Interviewer: Which surface does this minibinder cover? The target is a fumarate lyase N-terminal domain-containing protein from Bacillota, possibly just one domain of it.

Target sequence: MMKNQQRNVRIETDSIGPVEVNADVWWGAQTERSRRNFTTGEKMPLVIIKALLQVKKTAAQANAELGELAENKSLAIIAAIERLNELSDEQLRVHFPLVVYQTGSGTQTNMNVNEVITYLANNKNPLLAISPNDDVNKGQSSNDVFPTAMNIAALQAINKVEEACKYMIQVLEEKRKSTGIL

Starting binder: SLYDKLTDSEKELYRAFLEKLKDAYERGIDREIIDNIKASAKRMMDSGNRVGLIAMMNLVLAA

Computed backbone of the complex, before any changes:
């Protein structure tokens, strides 16, 4: 009987009840249920996960400025996001297991992000009792945040291509000047 | 409307956000992306989602 298999889980709870989650990952009950239900296809692109993290950080800042979220909760959420931003892509993937083909407009992925942020924030500061719905997702309306994250990711990618093109033009102009005898 | 309830600072942020989108359009950024961002801002404005609007505008301005 393998002792490590029996002790490498934690219990996460949602409105449906308890569910076992691998102790080495940072998601919660909703993501675990979704992970078990949606197993086919490609994983959600990390560029979308990273865009959602930006949305969550900016929302936490705005909520604190507007007095909708306590400053200490906002700082803990932001610190958790900054820790996620420091991970390699391989490390980040471990905590975001969901596939592209899921119900709704990315609702399961939004909950995955909320739960991972919540886990990190509460693990560091347990007395804050951060909620993935009431705190991390606060002020993110019934409108789908997933389309917003997709549009932000697209805009950032286009801006990066534009900057690379501008740099390439500059290098080519400098090279042309240095060979101007031609 | 939510616009009428925004502070002067928030109205300045909104004007800067619109100018950023206009500049992106003039630089040849895909119109569909710009239109989707505008539609999201309008939806948040119409629904009274102040936090969502401010968060998105700051993120766009930072991009």
């Amino acid at each position: 009987m393998m002792k490590n298999q029996q002790r490498n889980v934690r219990i996460e709870t949602d409105s449906i009840g308890p569910v076992e989650v691998n102790a080495d990952v940072w998601w919660g009950a909703q993501t675990e249920r979704s992970r078990r239900n949606f197993t086919t296809g490609e994983k959600m692109p990390l560029v979308i996960i990273k865009a959602l993290l930006q949305v969550k950080k900016t929302a936490a800042q705005a909520n604190a400025e507007l007095g909708e979220l306590a400053e200490n909760k906002s700082l803990a959420i932001i610190a958790a996001i900054e820790r996620l931003n420091e991970l390699s892509d391989e490390q980040l993937r471990v905590h975001f297991p969901l596939v592209v083909y899921q119900t709704g407009s990315g609702t399961q992925t939004n909950m995955n992000v909320n739960e991972v942020i919540t886990y990190l924030a509460n693990n560091k500061n347990p007395l804050l009792a951060i909620s993935p719905n009431d705190d991390v997702n606060k002020g993110q309306s019934s409108n789908d945040v997933f389309p917003t994250a997709m549009n932000i990711a697209a805009l950032q990618a286009i801006n990066k291509v534009e900057e690379a093109c501008k740099y390439m033009i500059q290098v080519l102009e400098e090279k042309r000047k240095s060979t101007g005898i031609l | 409307s939510l616009y009428d309830k925004l502070t002067d600072s928030e109205k300045e942020l909104y004007r800067a956000f619109l100018e950023k989108l206009k500049d992106a359009y003039e630089r040849g950024i895909d119109r569909e992306i710009i239109d989707n961002i505008k539609a999201s801002a309008k939806r948040m404005m119409d629904s009274g989602n102040r936090v969502g609007l401010i968060a998105m505008m700051n993120l766009v301005l930072a991009a």

Designer: It covers a mostly helical patch. One side includes the target's Val55, Thr58, Ala59 and Leu66, and the other runs from Asn143 to Glu162. The binder's third helix lies across both, while its second helix and the end of its first meet the latter stretch. Every structure and outcome here is a computer prediction of binding, with nothing measured.

Interviewer: In what direction, if any, would p.Arg27Asn with p.Met44Ser move binding?

Designer: Downward, in the prediction. Arg27, on the binder's first helix, forms a salt bridge with the target's Glu162 and a hydrogen bond to Asn159, and the shorter, neutral asparagine keeps neither. Ser44 loses methionine's faint touch on the target's Thr148. Contacts gained elsewhere apparently don't compensate. The salt bridge is a plausible cause, but the mutations aren't separated.

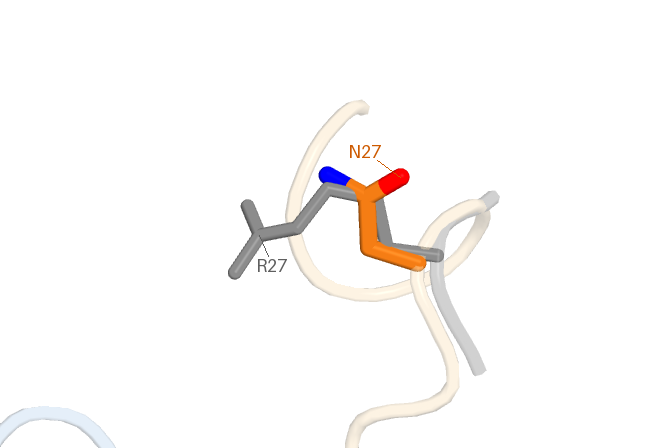
Binder position 27 in p.Arg27Asn, with the old binder laid onto the new pose, the old side chain gray and the new orange; target residues, blue in these close-ups, are too distant to appear. In every panel, a dashed line is a polar contact in that particular model; the text follows the consensus of the predictions, so the two can differ.

Interviewer: Does the p.Ile54Pro variant bind less or more avidly than the working design?

Designer: Far less avidly, by prediction, and its placement becomes uncertain. Ile54 rests against the target's Leu66. Proline has no backbone amide hydrogen, so it probably disrupts the third helix as well as removing that hydrophobic contact.

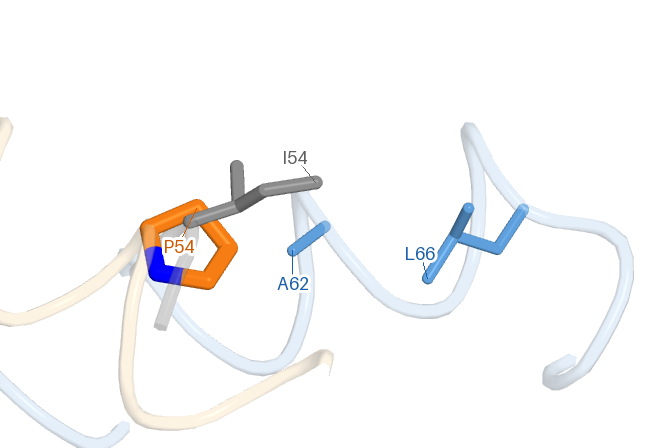
The binder's p.Ile54Pro beside the target's Ala62 and Leu66.

Interviewer: Does p.Asn36Ile with p.Arg43Glu give better affinity?

Designer: No, much poorer predicted affinity, with no dependable binding arrangement. In the second helix, Asn36 only grazes the target's Asn151, and Arg43 its Asn143. Glutamate might be repelled by the target's nearby Asp144, but either mutation could be responsible.

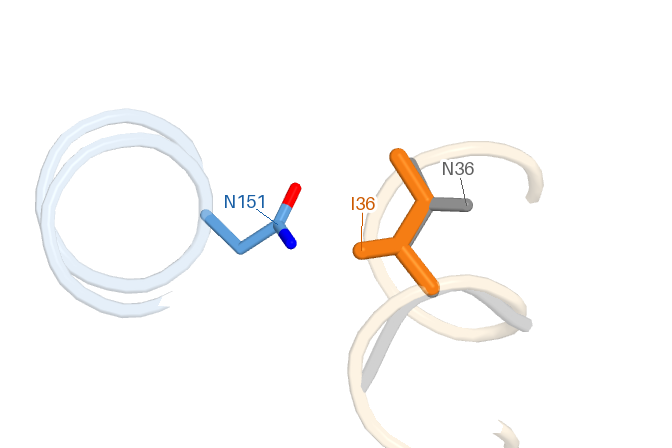
The binder's p.Asn36Ile near the target's Asn151, with the variant laid onto the earlier design's pose.

Interviewer: Which way would p.Asn36Ala alone move binding?

Designer: Sharply downward in the model, again without a trustworthy placement. Both nonpolar replacements accompany a large drop, so the binder may need a polar group here. Its faint contact with the target's Asn151 hardly explains the size of the effect.

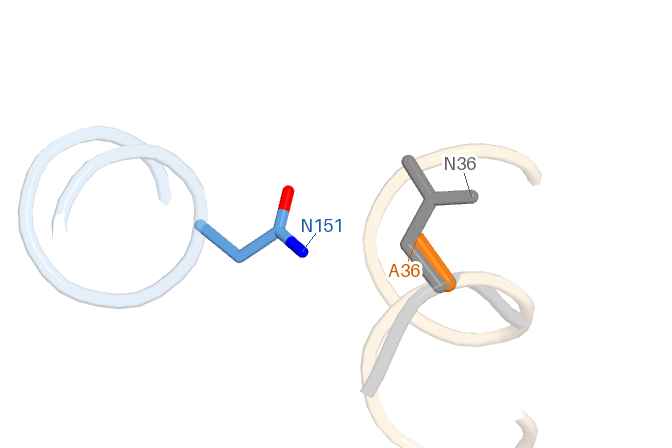
The binder's p.Asn36Ala near the target's Asn151.

Interviewer: Is binding less or more avid with p.Ser47Gln?

Designer: Less avid, as computed. Ser47, in the second helix, has no lasting target contact. Glutamine just reaches the target's Asp144, and the binder's Asn36 gains a hydrogen bond to Asn151. Those contacts don't account for the decline.

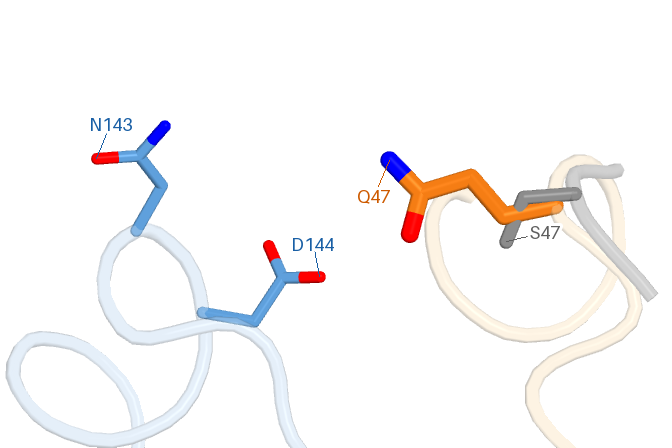
The binder's p.Ser47Gln near the target's Asn143 and Asp144.

Interviewer: Does p.Ser40Asn improve affinity?

Designer: Yes, predicted affinity is better, and this becomes the working design. From the second helix, serine only brushes the target's Thr148, whereas the longer asparagine hydrogen-bonds to it. The binder's Asn49 also gains a hydrogen bond to Asp144, and its Ile33 meets Ile158. The amide seems to have the reach this polar patch needs.

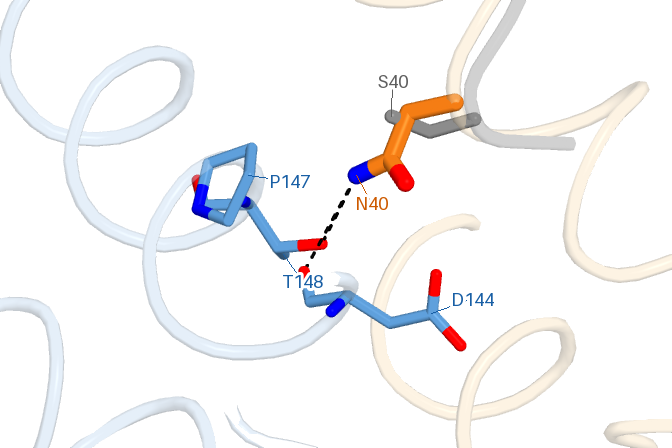
The binder's p.Ser40Asn with the target's Asp144, Pro147 and Thr148.

Interviewer: Where would p.Ile33Leu take binding?

Designer: Upward, the model says, so it is kept. Isoleucine, in the second helix, contacts the target's Ala154 and Ile158. Leucine keeps Ala154 and trades Ile158 for Asn151 and Leu155. It is the same size but branches farther from the backbone, which probably fits this surface better.

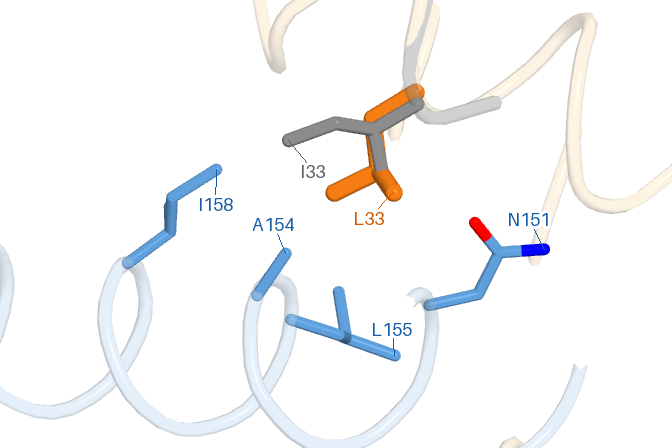
The binder's p.Ile33Leu among the target's Asn151, Ala154, Leu155 and Ile158.

Interviewer: Would p.Glu10Tyr with p.Leu59Phe bind less or more avidly?

Designer: Much less avidly, in the prediction. On the first helix, Tyr10 replaces a marginal contact with the target's Leu66 by a hydrogen bond to Glu65. On the third, Leu59 nestles among the target's Gln54, Val55, Thr58 and Ile152, and phenylalanine retains only Ile152. The binder's Ala55 also leaves the target's Ala59. The ring may fit poorly, though the pairing leaves that unproven.

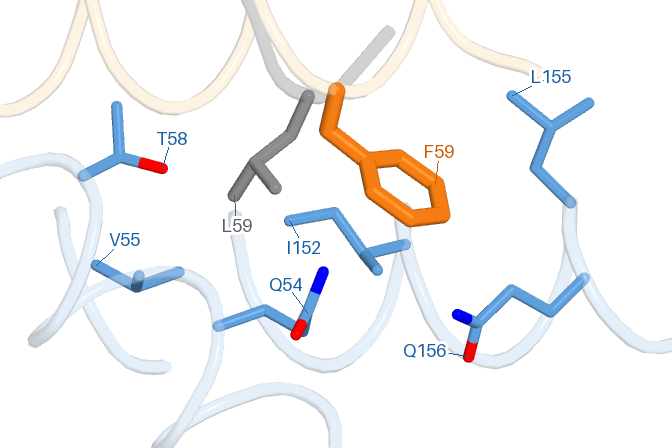
The binder's p.Leu59Phe with target residues including Gln54, Val55, Thr58 and Ile152.

Interviewer: Does p.Ala63Ser give better affinity?

Designer: No, about equal predicted affinity, so it isn't adopted. The binder's terminal residue still lies against the target's Leu155, and serine adds a hydrogen bond to Gln156. Meanwhile the binder's Leu59 loses touch with Thr58, which may offset the gain.

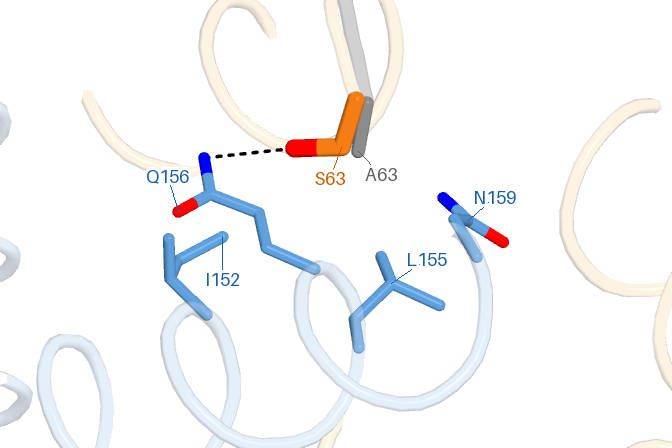
The binder's p.Ala63Ser near the target's Ile152, Leu155, Gln156 and Asn159.

Interviewer: In what direction would p.Asp30Asn move binding?

Designer: Predicted binding stays about level. In the loop before the second helix, asparagine sits more firmly against the target's Ile158 than aspartate does. Removing the charge seems to matter little there, and Asp30 stays.

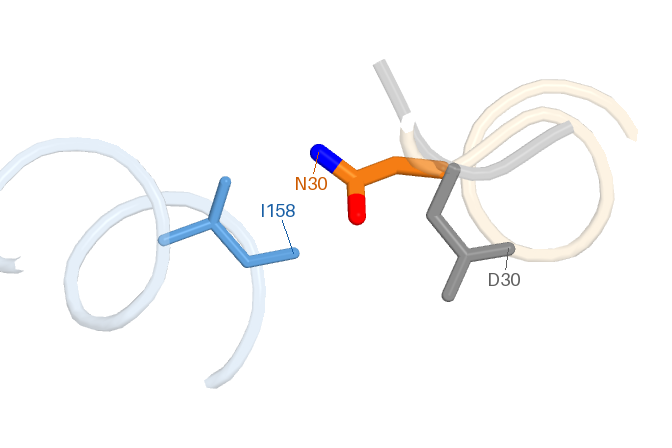
The binder's p.Asp30Asn beside the target's Ile158.

Interviewer: Is the p.Arg50Phe variant a less or more avid binder?

Designer: Less avid, as modelled. Arg50, early in the third helix, leans on the target's Leu66. Phenylalanine makes no lasting contact, and the binder's Leu59 slips off Thr58. Arginine's flexible chain can presumably reach where a rigid ring cannot.

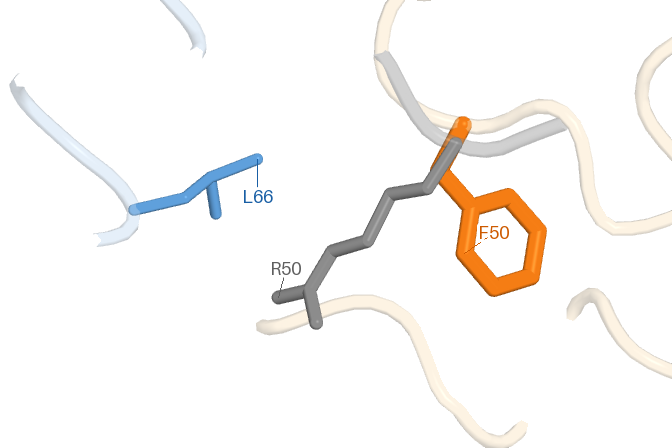
The binder's p.Arg50Phe near the target's Leu66.

Interviewer: Does p.Gly52Met with p.Ala63Asn raise affinity?

Designer: Yes, computed affinity rises, and both are carried forward. Glycine, in the third helix, scarcely meets the target's Gly139, while methionine reaches Val55, Gln140, Asp144 and Val145, apparently filling empty space. The binder's new Asn63 keeps the target's Leu155, contacts and hydrogen-bonds to Gln156, and bonds through its backbone to Asn159. The binder's Ile54 gains contact with Leu66, although its Asn40 loses the bond to Thr148. Serine also bonded to Gln156 without benefit, which hints at methionine, but neither mutation is isolated.

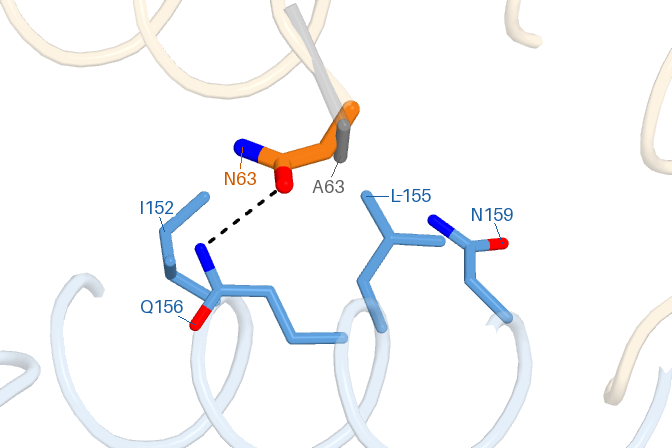
The binder's p.Ala63Asn with the target's Ile152, Leu155, Gln156 and Asn159.

Interviewer: Which way does p.Val51Thr shift binding?

Designer: Neither way appreciably, by prediction, so valine stays. From the third helix it contacts the target's Asn63. Threonine hydrogen-bonds to that residue and also reaches the target's Ala59 and Gly139. The cost of taking its hydroxyl out of water may cancel those gains.

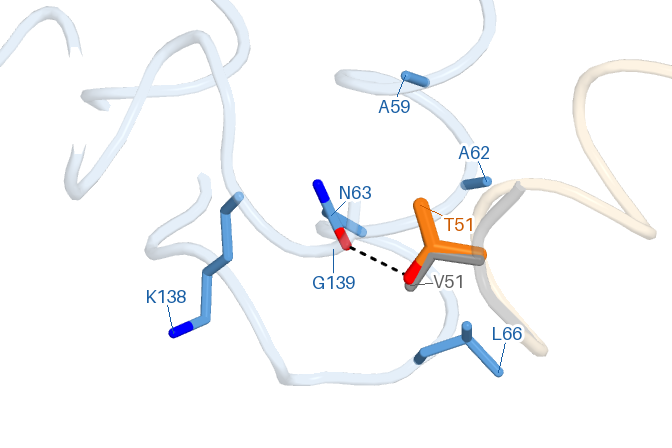
The binder's p.Val51Thr among target residues including Ala59, Asn63 and Gly139.

Interviewer: Would p.Ser9Lys bind less or more avidly?

Designer: About equally avidly in the model, and it is left out. Serine, on the first helix, has no regular target contact, and lysine only skims the target's Glu65. Opposite charges probably offer little when they meet so loosely.

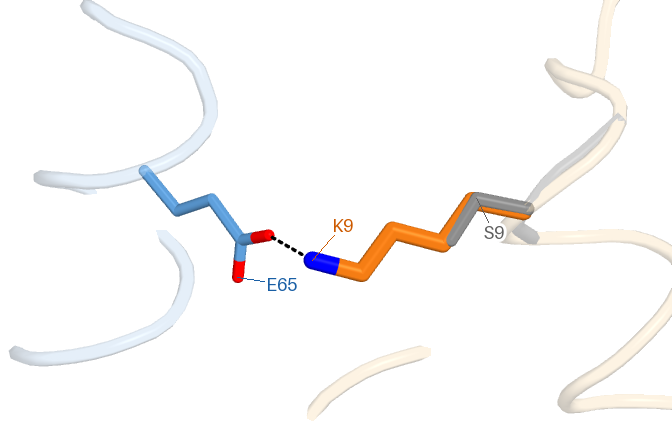
The binder's p.Ser9Lys near the target's Glu65.

Interviewer: Do p.Ser9Lys and p.Val51Thr together give better affinity?

Designer: No, expected affinity is about the same, and the working design stands. Thr51 repeats its contacts with the target's Ala59, Asn63 and Gly139, while Lys9 holds none. Combining the two neutral mutations reveals no hidden benefit.

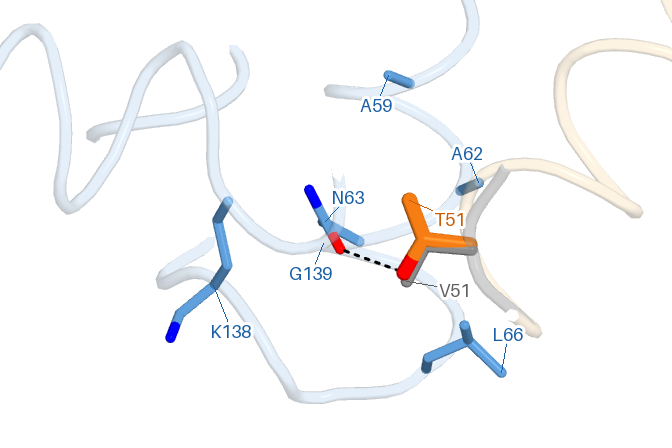
The binder's p.Val51Thr, in the double variant, near the target's Ala59, Asn63 and Gly139.

Interviewer: How would p.Ala55Arg move binding?

Designer: Steeply downward, as predicted, with no reliable docked structure. The binder's Ala55 sits in the third helix against the target's Thr58 and Ala59. That close approach probably leaves no room for a long, charged side chain.

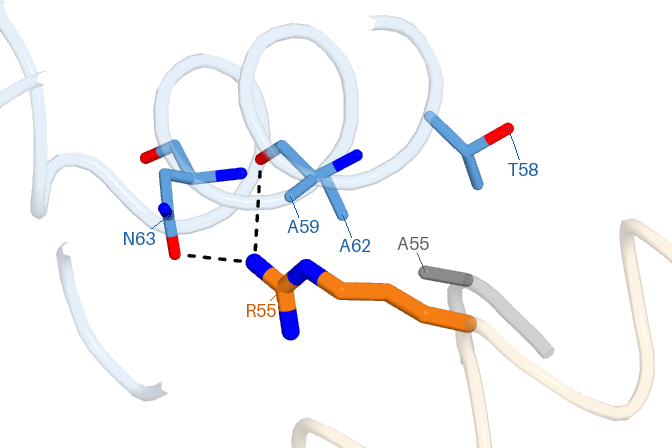
The binder's p.Ala55Arg facing the target's Thr58, Ala59, Ala62 and Asn63.

Interviewer: Does p.Ile29Trp with p.Leu59Pro bind less or more avidly?

Designer: Far less avidly, in the computation. In the loop, Trp29 extends isoleucine's contact with the target's Ile158 to Leu155, Asn159 and Glu162, hydrogen-bonding to the last. Pro59 keeps the target's Gln54, Thr58 and Ile152 but loses Val55. Despite other gains, the binder's Met52, Ile54 and Asn63 lose contact with Gln140, Leu66 and Leu155, respectively. Proline distorting the third helix is plausible, but tryptophan's share is unknown.

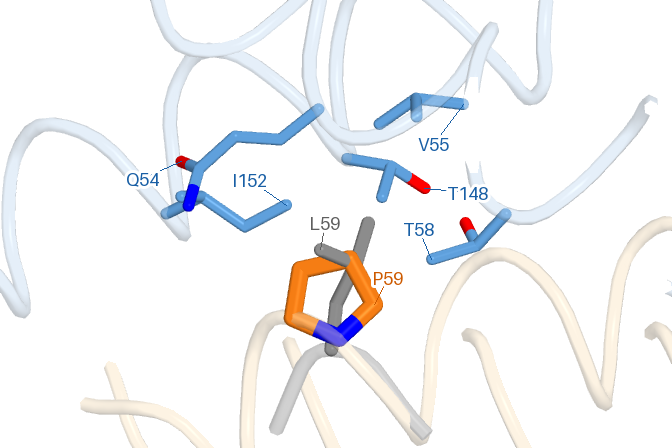
The binder's p.Leu59Pro with the target's Gln54, Val55, Thr58, Thr148 and Ile152.

Interviewer: Which design comes out best overall?

Designer: The one carrying p.Ile33Leu, p.Ser40Asn, p.Gly52Met and p.Ala63Asn. Its predicted binding is far better than the starting design's, and its interface is modelled with confidence.

Final binder: SLYDKLTDSEKELYRAFLEKLKDAYERGIDRELIDNIKANAKRMMDSGNRVMLIAMMNLVLAN

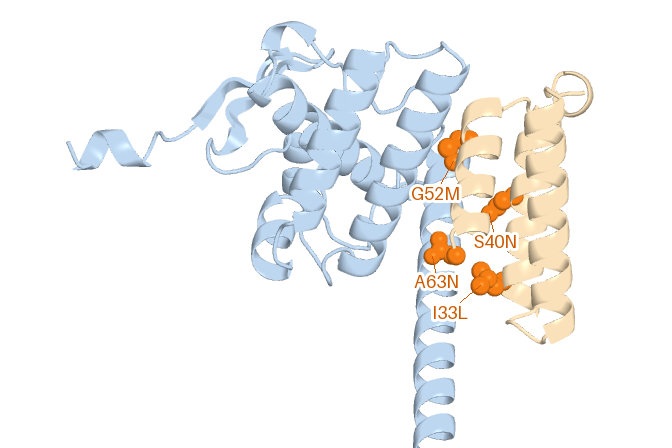
The whole final complex, with the target pale blue, the binder pale orange and side chains that differ from the start as orange spheres.

Interviewer: What does this target want from a binder?

Designer: The predictions favor an unbroken third helix with well-fitted side chains. That means a small Ala55 against the target's Thr58 and Ala59, a flexible Met52 reaching Val55 and Val145, Met56 on Thr148, and Leu59 between Val55 and Ile152. The binder's Arg50 and Ile54 cover the target's Leu66, and position 51 accepts valine or threonine. Alongside, the binder's aliphatic Ile29, Leu33 and Ile37 cover the target's stretch from Asn151 to Ile158.

Polar residues complete the modelled interface. The binder's Arg27 pairs with Glu162, its Arg43 and Asn49 with Asp144, and its Asn63 with Gln156 and Asn159. Asparagine is also favored at binder positions 36 and 40, though neither holds a steady contact in the final model.

The predictions argue against proline in the third helix, bulk at binder position 55, phenylalanine at 50, glutamine at 47, nonpolar residues at 36 and, less certainly, an aromatic ring at 59 or the loss of Arg27. An added hydrogen bond alone is no guarantee of better predicted binding.